User: The target is a D-isomer specific 2-hydroxyacid dehydrogenase catalytic domain-containing protein, possibly just one domain of it.

Target sequence: MEAIMAPRVLVSDALSETAVQIFRDRGVDVDFMPKLGKDKEKLLEIIGQYDGLAIRSATKATEKVIAAATNLKVIGRAGIGVDNVDIPAASRRGIIVMNTPFGNSITTAELTMSTFRLLHAAASSS

Starting minibinder: DNEREIAAVLVQVLSVLFILRNPQLTTVDAVFRGFKRRYPHFFDDDPELVERTVREIAREMLQ

Structure prediction before any mutation:
């Protein structure tokens, strides 16, 4: 590691613009492209530039997307499911996948641990 | 989908990236202190949620 650079995060789904702007104001290099999940060709073109991906249901992190995501380390999915993420493909690339179920229910341990433990176990073979 | 859930997802993504880029931080408490020092303003709205999120991710990643 010769230089410490700020991580680049892509938000490719319709998340709160206010929340994204707060992160930008606090020094996070985040690109907000809320319609990108419906433009698979553009997603494939740019995903290799990012270290993190934040999505909801409109973006599909398919095997093809994951293969193009040569710098990606983590996918965070807002909401309950991760059925729009190819977990085996992400695991083969060492990409951590998480979700945030029940946004109105604050059970942080359940939310974080259940998602993270699943991905950690899958990634342990790498 | 409320703004709190969305903010939590972004904090989660940042926490993972922070831990990966700081392999010298080998305890949950060191990760939390380092994250708070690097991103102090994330704690303005819901500091307890941010702390729990960072610590839970660190606990899982450092085990």
């Amino acid at each position: 590691m010769e230089a410490i650079m700020a991580p680049r995060v892509l938000v490719s789904d319709a998340l709160s613009e206010t929340a994204v702007q707060i992160f930008r104001d606090r020094g996070v290099d985040v690109d907000f492209m809320p319609k990108l999940g419906k433009d698979k060709e553009k997603l494939l073109e740019i995903i290799g530039q990012y270290d993190g991906l934040a999505i909801r249901s409109a973006t599909k992190a398919t095997e093809k997307v994951i293969a193009a995501a040569t710098n990606l380390k983590v996918i965070g999915r807002a909401g309950i499911g991760v059925d729009n993420v190819d977990i085996p493909a992400a695991s083969r690339r060492g990409i951590i996948v998480m979700n945030t179920p029940f946004g109105n229910s604050i059970t942080t341990a359940e939310l974080t641990m259940s998602t993270f433990r699943l991905l950690h176990a899958a990634a342990s073979s790498s | 989908d409320n703004e709190r859930e969305i903010a939590a997802v972004l904090v989660q993504v940042l926490s993972v990236l922070f831990i990966l880029r700081n392999p010298q931080l080998t305890t949950v408490d060191a990760v939390f202190r380092g994250f708070k020092r690097r991103y102090p303003h994330f704690f303005d709205d819901d500091p307890e949620l941010v702390e729990r999120t960072v610590r839970e991710i660190a606990r899982e990643m450092l085990q």

What is the site like?

Reply: It is largely hydrophobic. The binder's first helix lies across target strand residues including Val9, Ala54, Val74 and Met98, beside the helical Phe23. The target's Ser16, Arg26 and Asp51 offer polar partners. All structures and outcomes here are computed predictions, unverified by measurement.

User: What does E5F/L17D do to the starting design?

Reply: The modelled interface deteriorates sharply. Originally, binder Glu5 touches target Ala78 and hydrogen-bonds to the Gly79 backbone, while binder Leu17 rests against target Pro7, Asp51, Lys73 and Val74. The variant cannot be placed reliably. Burying aspartate near the target's Asp51 is plausibly costly, but this pair cannot separate the mutations. The start remains the running best.

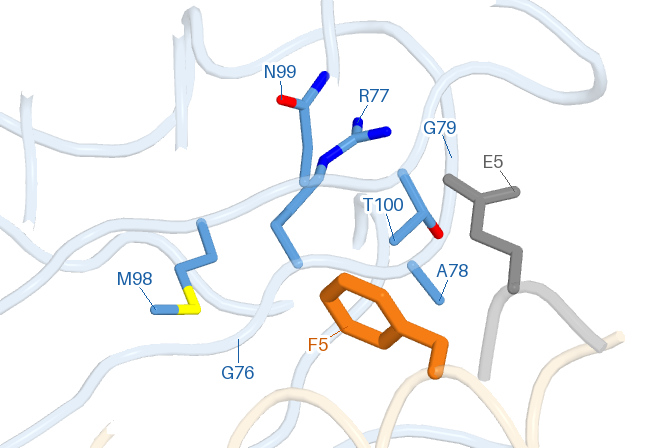
E5F near target Ala78 and Gly79, with the old side chain gray, the new one orange and target residues blue. The close-ups each come from a single predicted structure, whose polar contacts are dashed; the text follows the consensus of the predictions, so the two can differ.

User: How does V9S/L10V fare?

Reply: It ranks about the same and is not kept. In helix 1, binder Val9 packs against target Ala54, Gly76 and Ala78; serine keeps Ala78 and hydrogen-bonds to the Gly76 backbone, perhaps offsetting lost packing. Binder position 10 still reaches target Phe23 as valine.

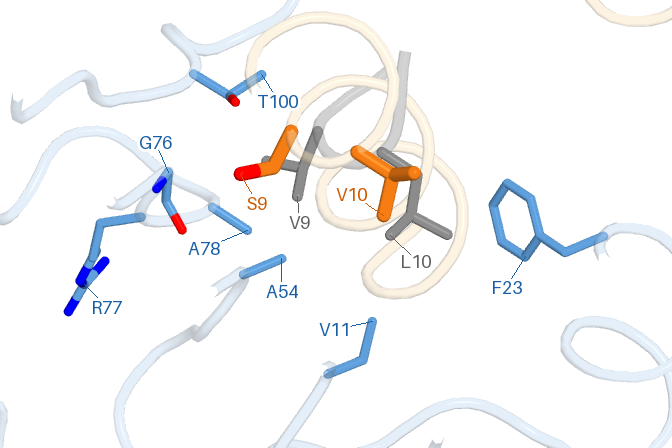
V9S/L10V with target Phe23, Ala54, Gly76 and Ala78.

User: What about L17I?

Reply: Predicted affinity is essentially unchanged, so leucine stays. Isoleucine gives up target Lys73 but retains Pro7, Asp51 and Val74, suggesting that either aliphatic shape fits this patch.

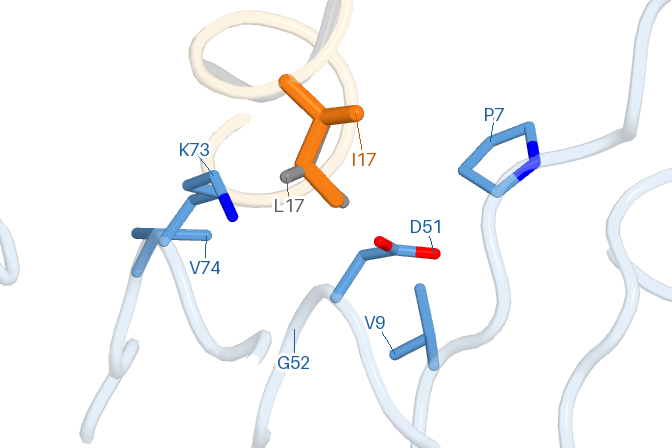
L17I among target Pro7, Asp51, Lys73 and Val74.

User: And I6R/V9E?

Reply: This variant ranks far lower and is dropped. Binder Ile6 ordinarily lies against target Leu15 and Ser16, and binder Val9 against small, uncharged residues. With both charged, no dependable binding arrangement emerges. Stripping water from long, charged side chains may be the cost, though either mutation could be responsible.

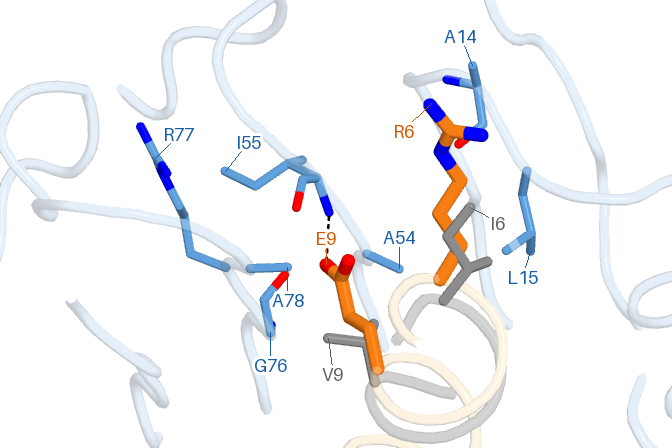
I6R/V9E with target Leu15, Ala54, Gly76 and Ala78.

User: What does E5F do alone?

Reply: It is computed to be neutral and is not adopted. Phenylalanine loses the hydrogen bond to target Gly79, keeps Ala78 and adds Thr100, Pro101, Phe102 and Ile106. Its tolerance points to L17D as the likely problem in E5F/L17D.

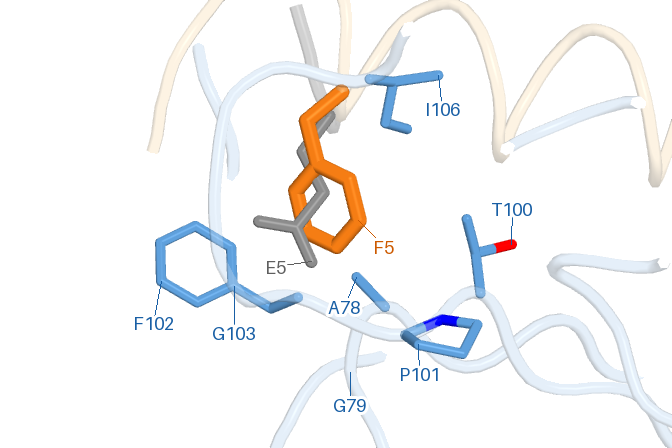
E5F beside target Ala78, Thr100, Pro101, Phe102 and Ile106.

User: How does E3L/E60Y compare?

Reply: It ranks level with the running best, which stands. Binder position 3 trades target Ser16 for Ala19. In helix 4, binder Glu60 has no steady partner, whereas tyrosine reaches target Phe102 and Met113. The added packing brings no evident benefit.

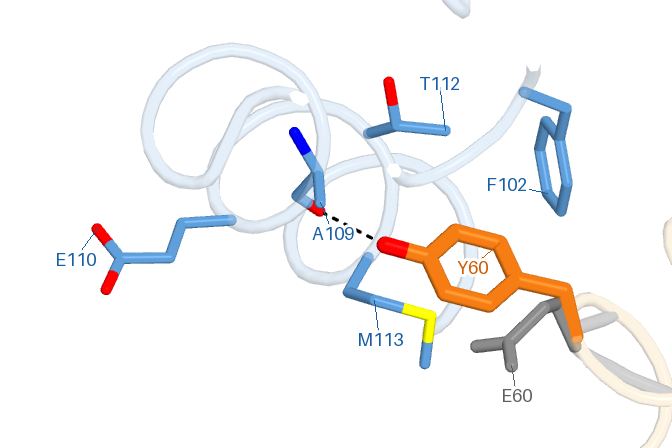
E60Y near target Phe102 and Met113, with the old binder laid onto the new pose.

User: What happens with N2H?

Reply: Predicted affinity hardly moves, and asparagine stays. Neither side chain, at the start of helix 1, holds a lasting target contact, which may explain the indifference.

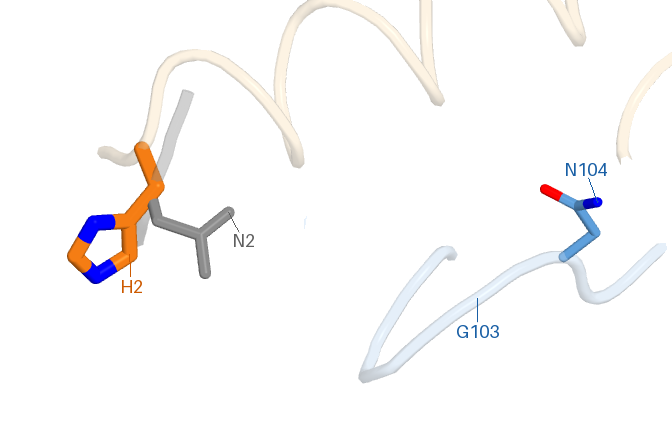
N2H with target Gly103 and Asn104.

User: And H41R/E60D?

Reply: The modelled interface is about as good as before, so neither mutation is kept. In helix 3, arginine lies against target Arg26 as histidine does, and adds a backbone hydrogen bond with it. Binder Asp60 picks up target Phe116, while binder Ile6 loses target Ser16.

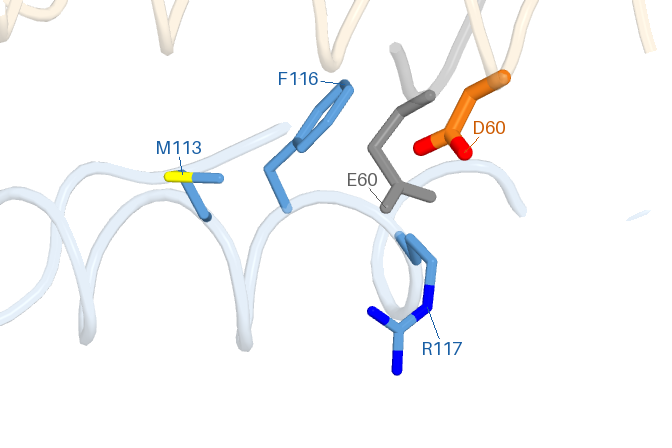
E60D near target Met113, Phe116 and Arg117.

User: What does E56H do?

Reply: It leaves the ranking much the same and is set aside. Binder Glu56, in helix 4, only grazes target Thr108 and Ala109, and histidine finds no regular partner, so little seems at stake.

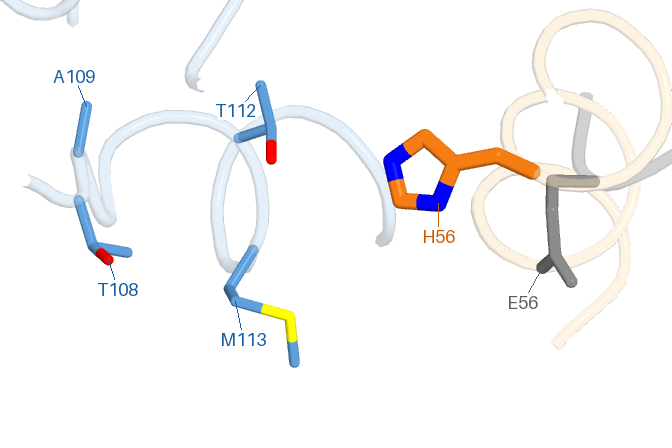
E56H with target Thr108 and Ala109.

User: How about I6N/E60L?

Reply: The pair is computed to be neutral and is not carried forward. Binder Asn6 keeps target Leu15 but loses Ser16. Binder Leu60, unlike the unengaged glutamate, touches target Glu110 and makes a backbone hydrogen bond with Arg117. Gains and losses may cancel, or both may be small.

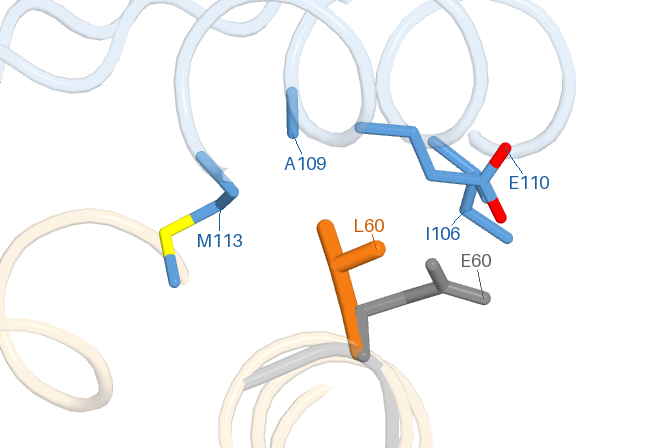
E60L near target Glu110 and Met113, with the old binder superimposed on the new pose.

User: What is the effect of E3D?

Reply: It is expected to leave affinity about unchanged, so glutamate stays. The shorter aspartate hydrogen-bonds to target Ser16 where glutamate simply rests against it, apparently an even exchange.

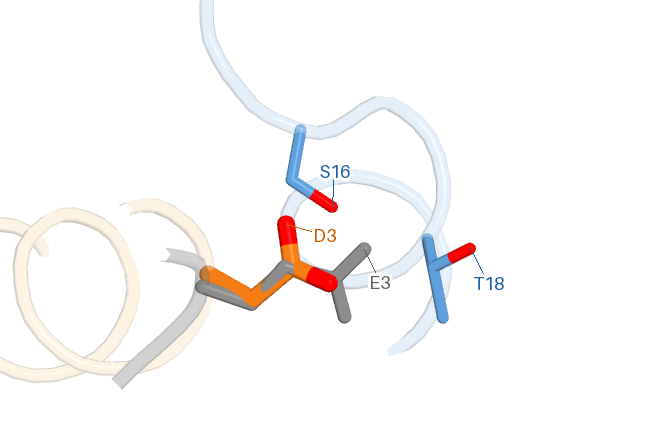
E3D beside target Ser16 and Thr18.

User: And E56Q?

Reply: It ranks alongside the start, which is still the running best. Glutamine brushes target Phe102 instead of Thr108 and Ala109. Charge appears to matter little at this peripheral position.

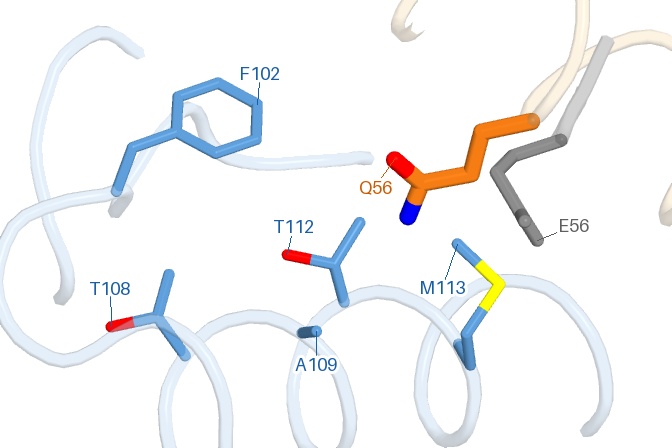
E56Q with target Phe102, Thr108 and Ala109.

User: How does I6T fare?

Reply: The modelled interface improves, and this variant becomes the running best. Threonine keeps isoleucine's contacts with target Leu15 and Ser16, adds Ala19 and hydrogen-bonds to the Ser16 backbone. Nearby, binder Asn2, Glu3 and Ala7 gain target Ser16, Thr18 and Phe23 respectively, although binder Val9 loses target Ala78. Threonine probably suits this spot because it is branched like isoleucine yet carries a hydroxyl, making a bond that asparagine does not.

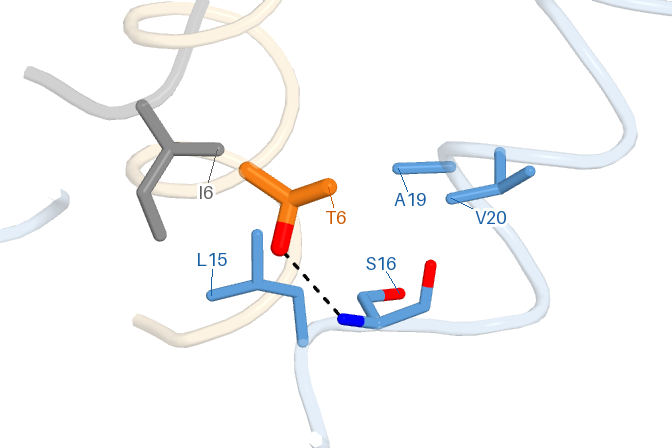
I6T among target Leu15, Ser16, Ala19 and Val20.

User: What does I57V do on that background?

Reply: Predicted affinity is higher, so I57V joins I6T. This helix 4 position touches target Met98 with either side chain. Elsewhere, binder Asn2 gains a hydrogen bond to target Arg56, and binder Val9 regains target Ala78. A smaller residue may let the binder settle differently, but the local contact does not explain the gain.

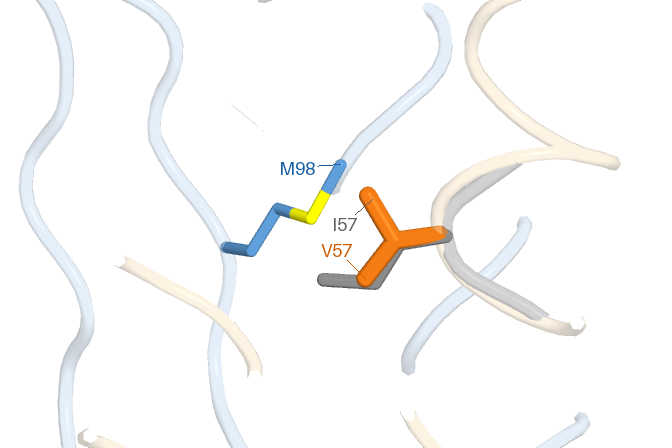
I57V beside target Met98, with the old binder laid onto the new pose.

User: What about adding L17I/F42L?

Reply: The pair is expected to enhance affinity, and both mutations enter the running best. Binder Ile17 again keeps target Pro7, Asp51 and Val74 without Lys73. In helix 3, binder Leu42 meets target Phe23, Arg26 and Val28, just as phenylalanine does. Binder Tyr39 gains target Val28, while binder Val9 loses target Ala78. This variant alone cannot apportion the credit.

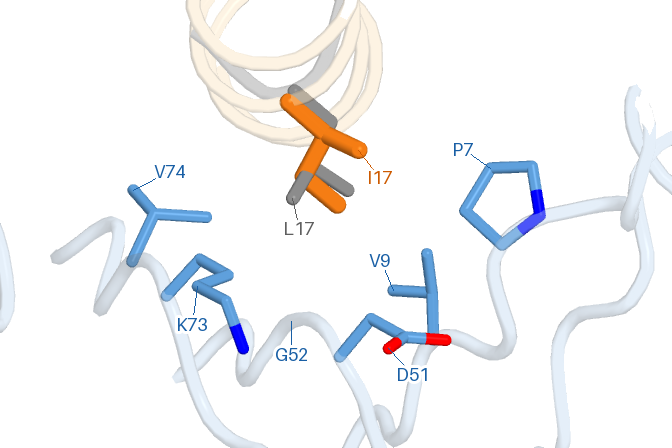
L17I with target Pro7, Asp51, Lys73 and Val74.

User: And the reversal, I17L?

Reply: It ranks about the same, so isoleucine stays. Leucine recovers target Lys73, and binder Val9 again touches target Ala78. Since undoing L17I costs nothing evident, F42L probably supplies the preceding gain, perhaps through a better fit against the same neighbors.

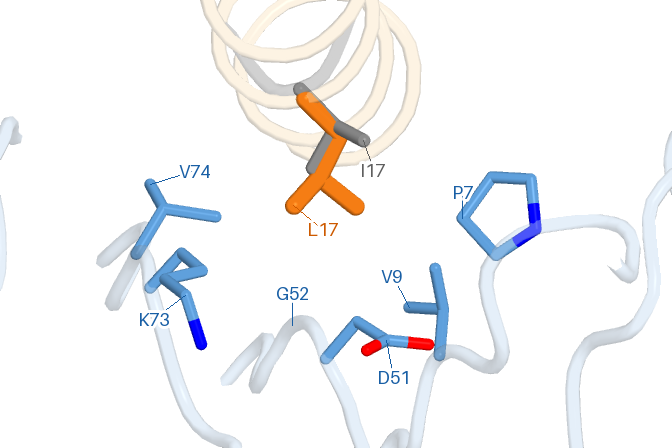
I17L among target Pro7, Asp51, Lys73 and Val74.

User: How does V57F compare?

Reply: It is computed to be unfavorable, and valine is retained. Phenylalanine keeps target Met98 and reaches Leu111. However, binder Gln12 loses its hydrogen bond to the target's Asn99 backbone, binder Met61 loses target Ile96, and binder Val9 trades target Arg77 for Ala78. The bulky ring may push neighboring parts of the interface out of place.

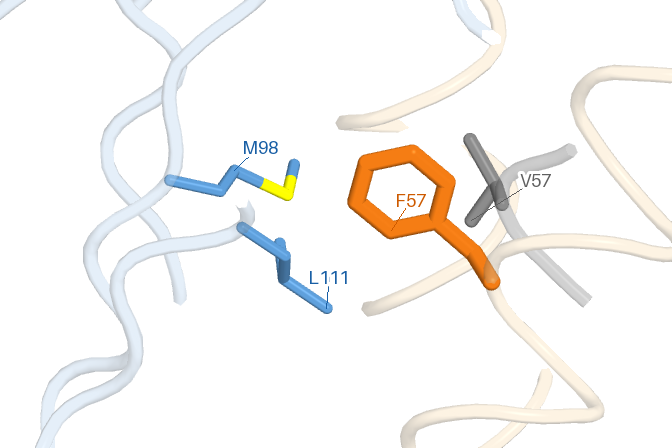
V57F beside target Met98 and Leu111.

User: What happens with V11E?

Reply: Predicted affinity holds steady, and the running best is unchanged. Binder position 11, in helix 1, touches target Phe23 as either residue, while binder Leu42 loses target Val28. Glutamate may offer its carbon stem to the ring and leave its charge in water.

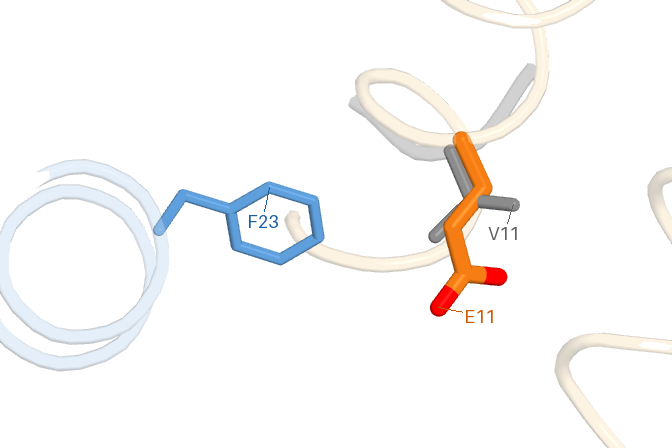
V11E next to target Phe23.

User: Which design is best overall?

Reply: The variant carrying I6T/L17I/F42L/I57V. It ranks far higher than the start, and its interface is predicted with confidence.

Its sequence: DNERETAAVLVQVLSVIFILRNPQLTTVDAVFRGFKRRYPHLFDDDPELVERTVREVAREMLQ

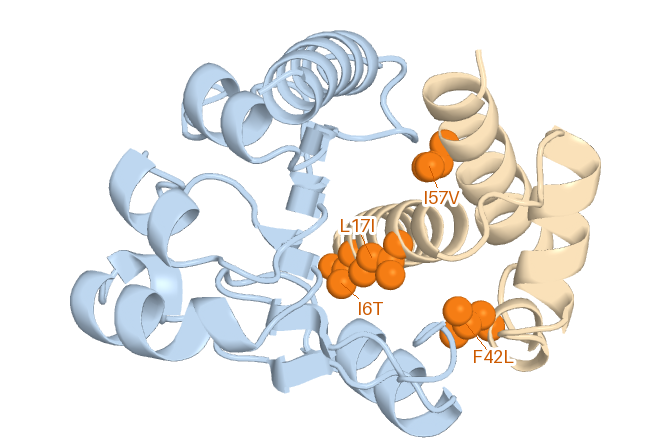
The whole complex, with the target pale blue, the binder pale orange and the I6T/L17I/F42L/I57V side chains as orange spheres.

User: What does this target want from a binder?

Reply: The predictions favor an aliphatic face on helix 1. Binder Val9, Val13, Val16 and Ile17 cover the target's strands around Ala54, Val74 and Met98, while binder Leu10 and Leu14 meet target Phe23. Leucine and isoleucine serve about equally at position 17. Positions 13, 14 and 16 are never varied, so their importance is inferred from contacts alone.

Around that core, the modelled interface uses well-placed polar groups. Binder Thr6, the preferred residue among those tried there, bonds to the target's Ser16 backbone, and binder Gln12 to the Asn99 backbone. Binder Glu5, Arg21 and Asp45 form salt bridges with target Arg56, Asp51 and Arg26 respectively.

On the supporting helices, modest hydrophobic residues are favored: valine at 57 against target Met98, and probably leucine at 42 against target Phe23 and Val28. The mutations tried at binder positions 2, 3, 11, 41, 56 and 60 make little apparent difference, even when they add contacts.

The predictions argue against aromatic bulk at 57, against charging positions 6 and 9 together and, by inference, against aspartate at 17. They favor compact nonpolar side chains in the center, with hydrogen bonds and charges around the rim.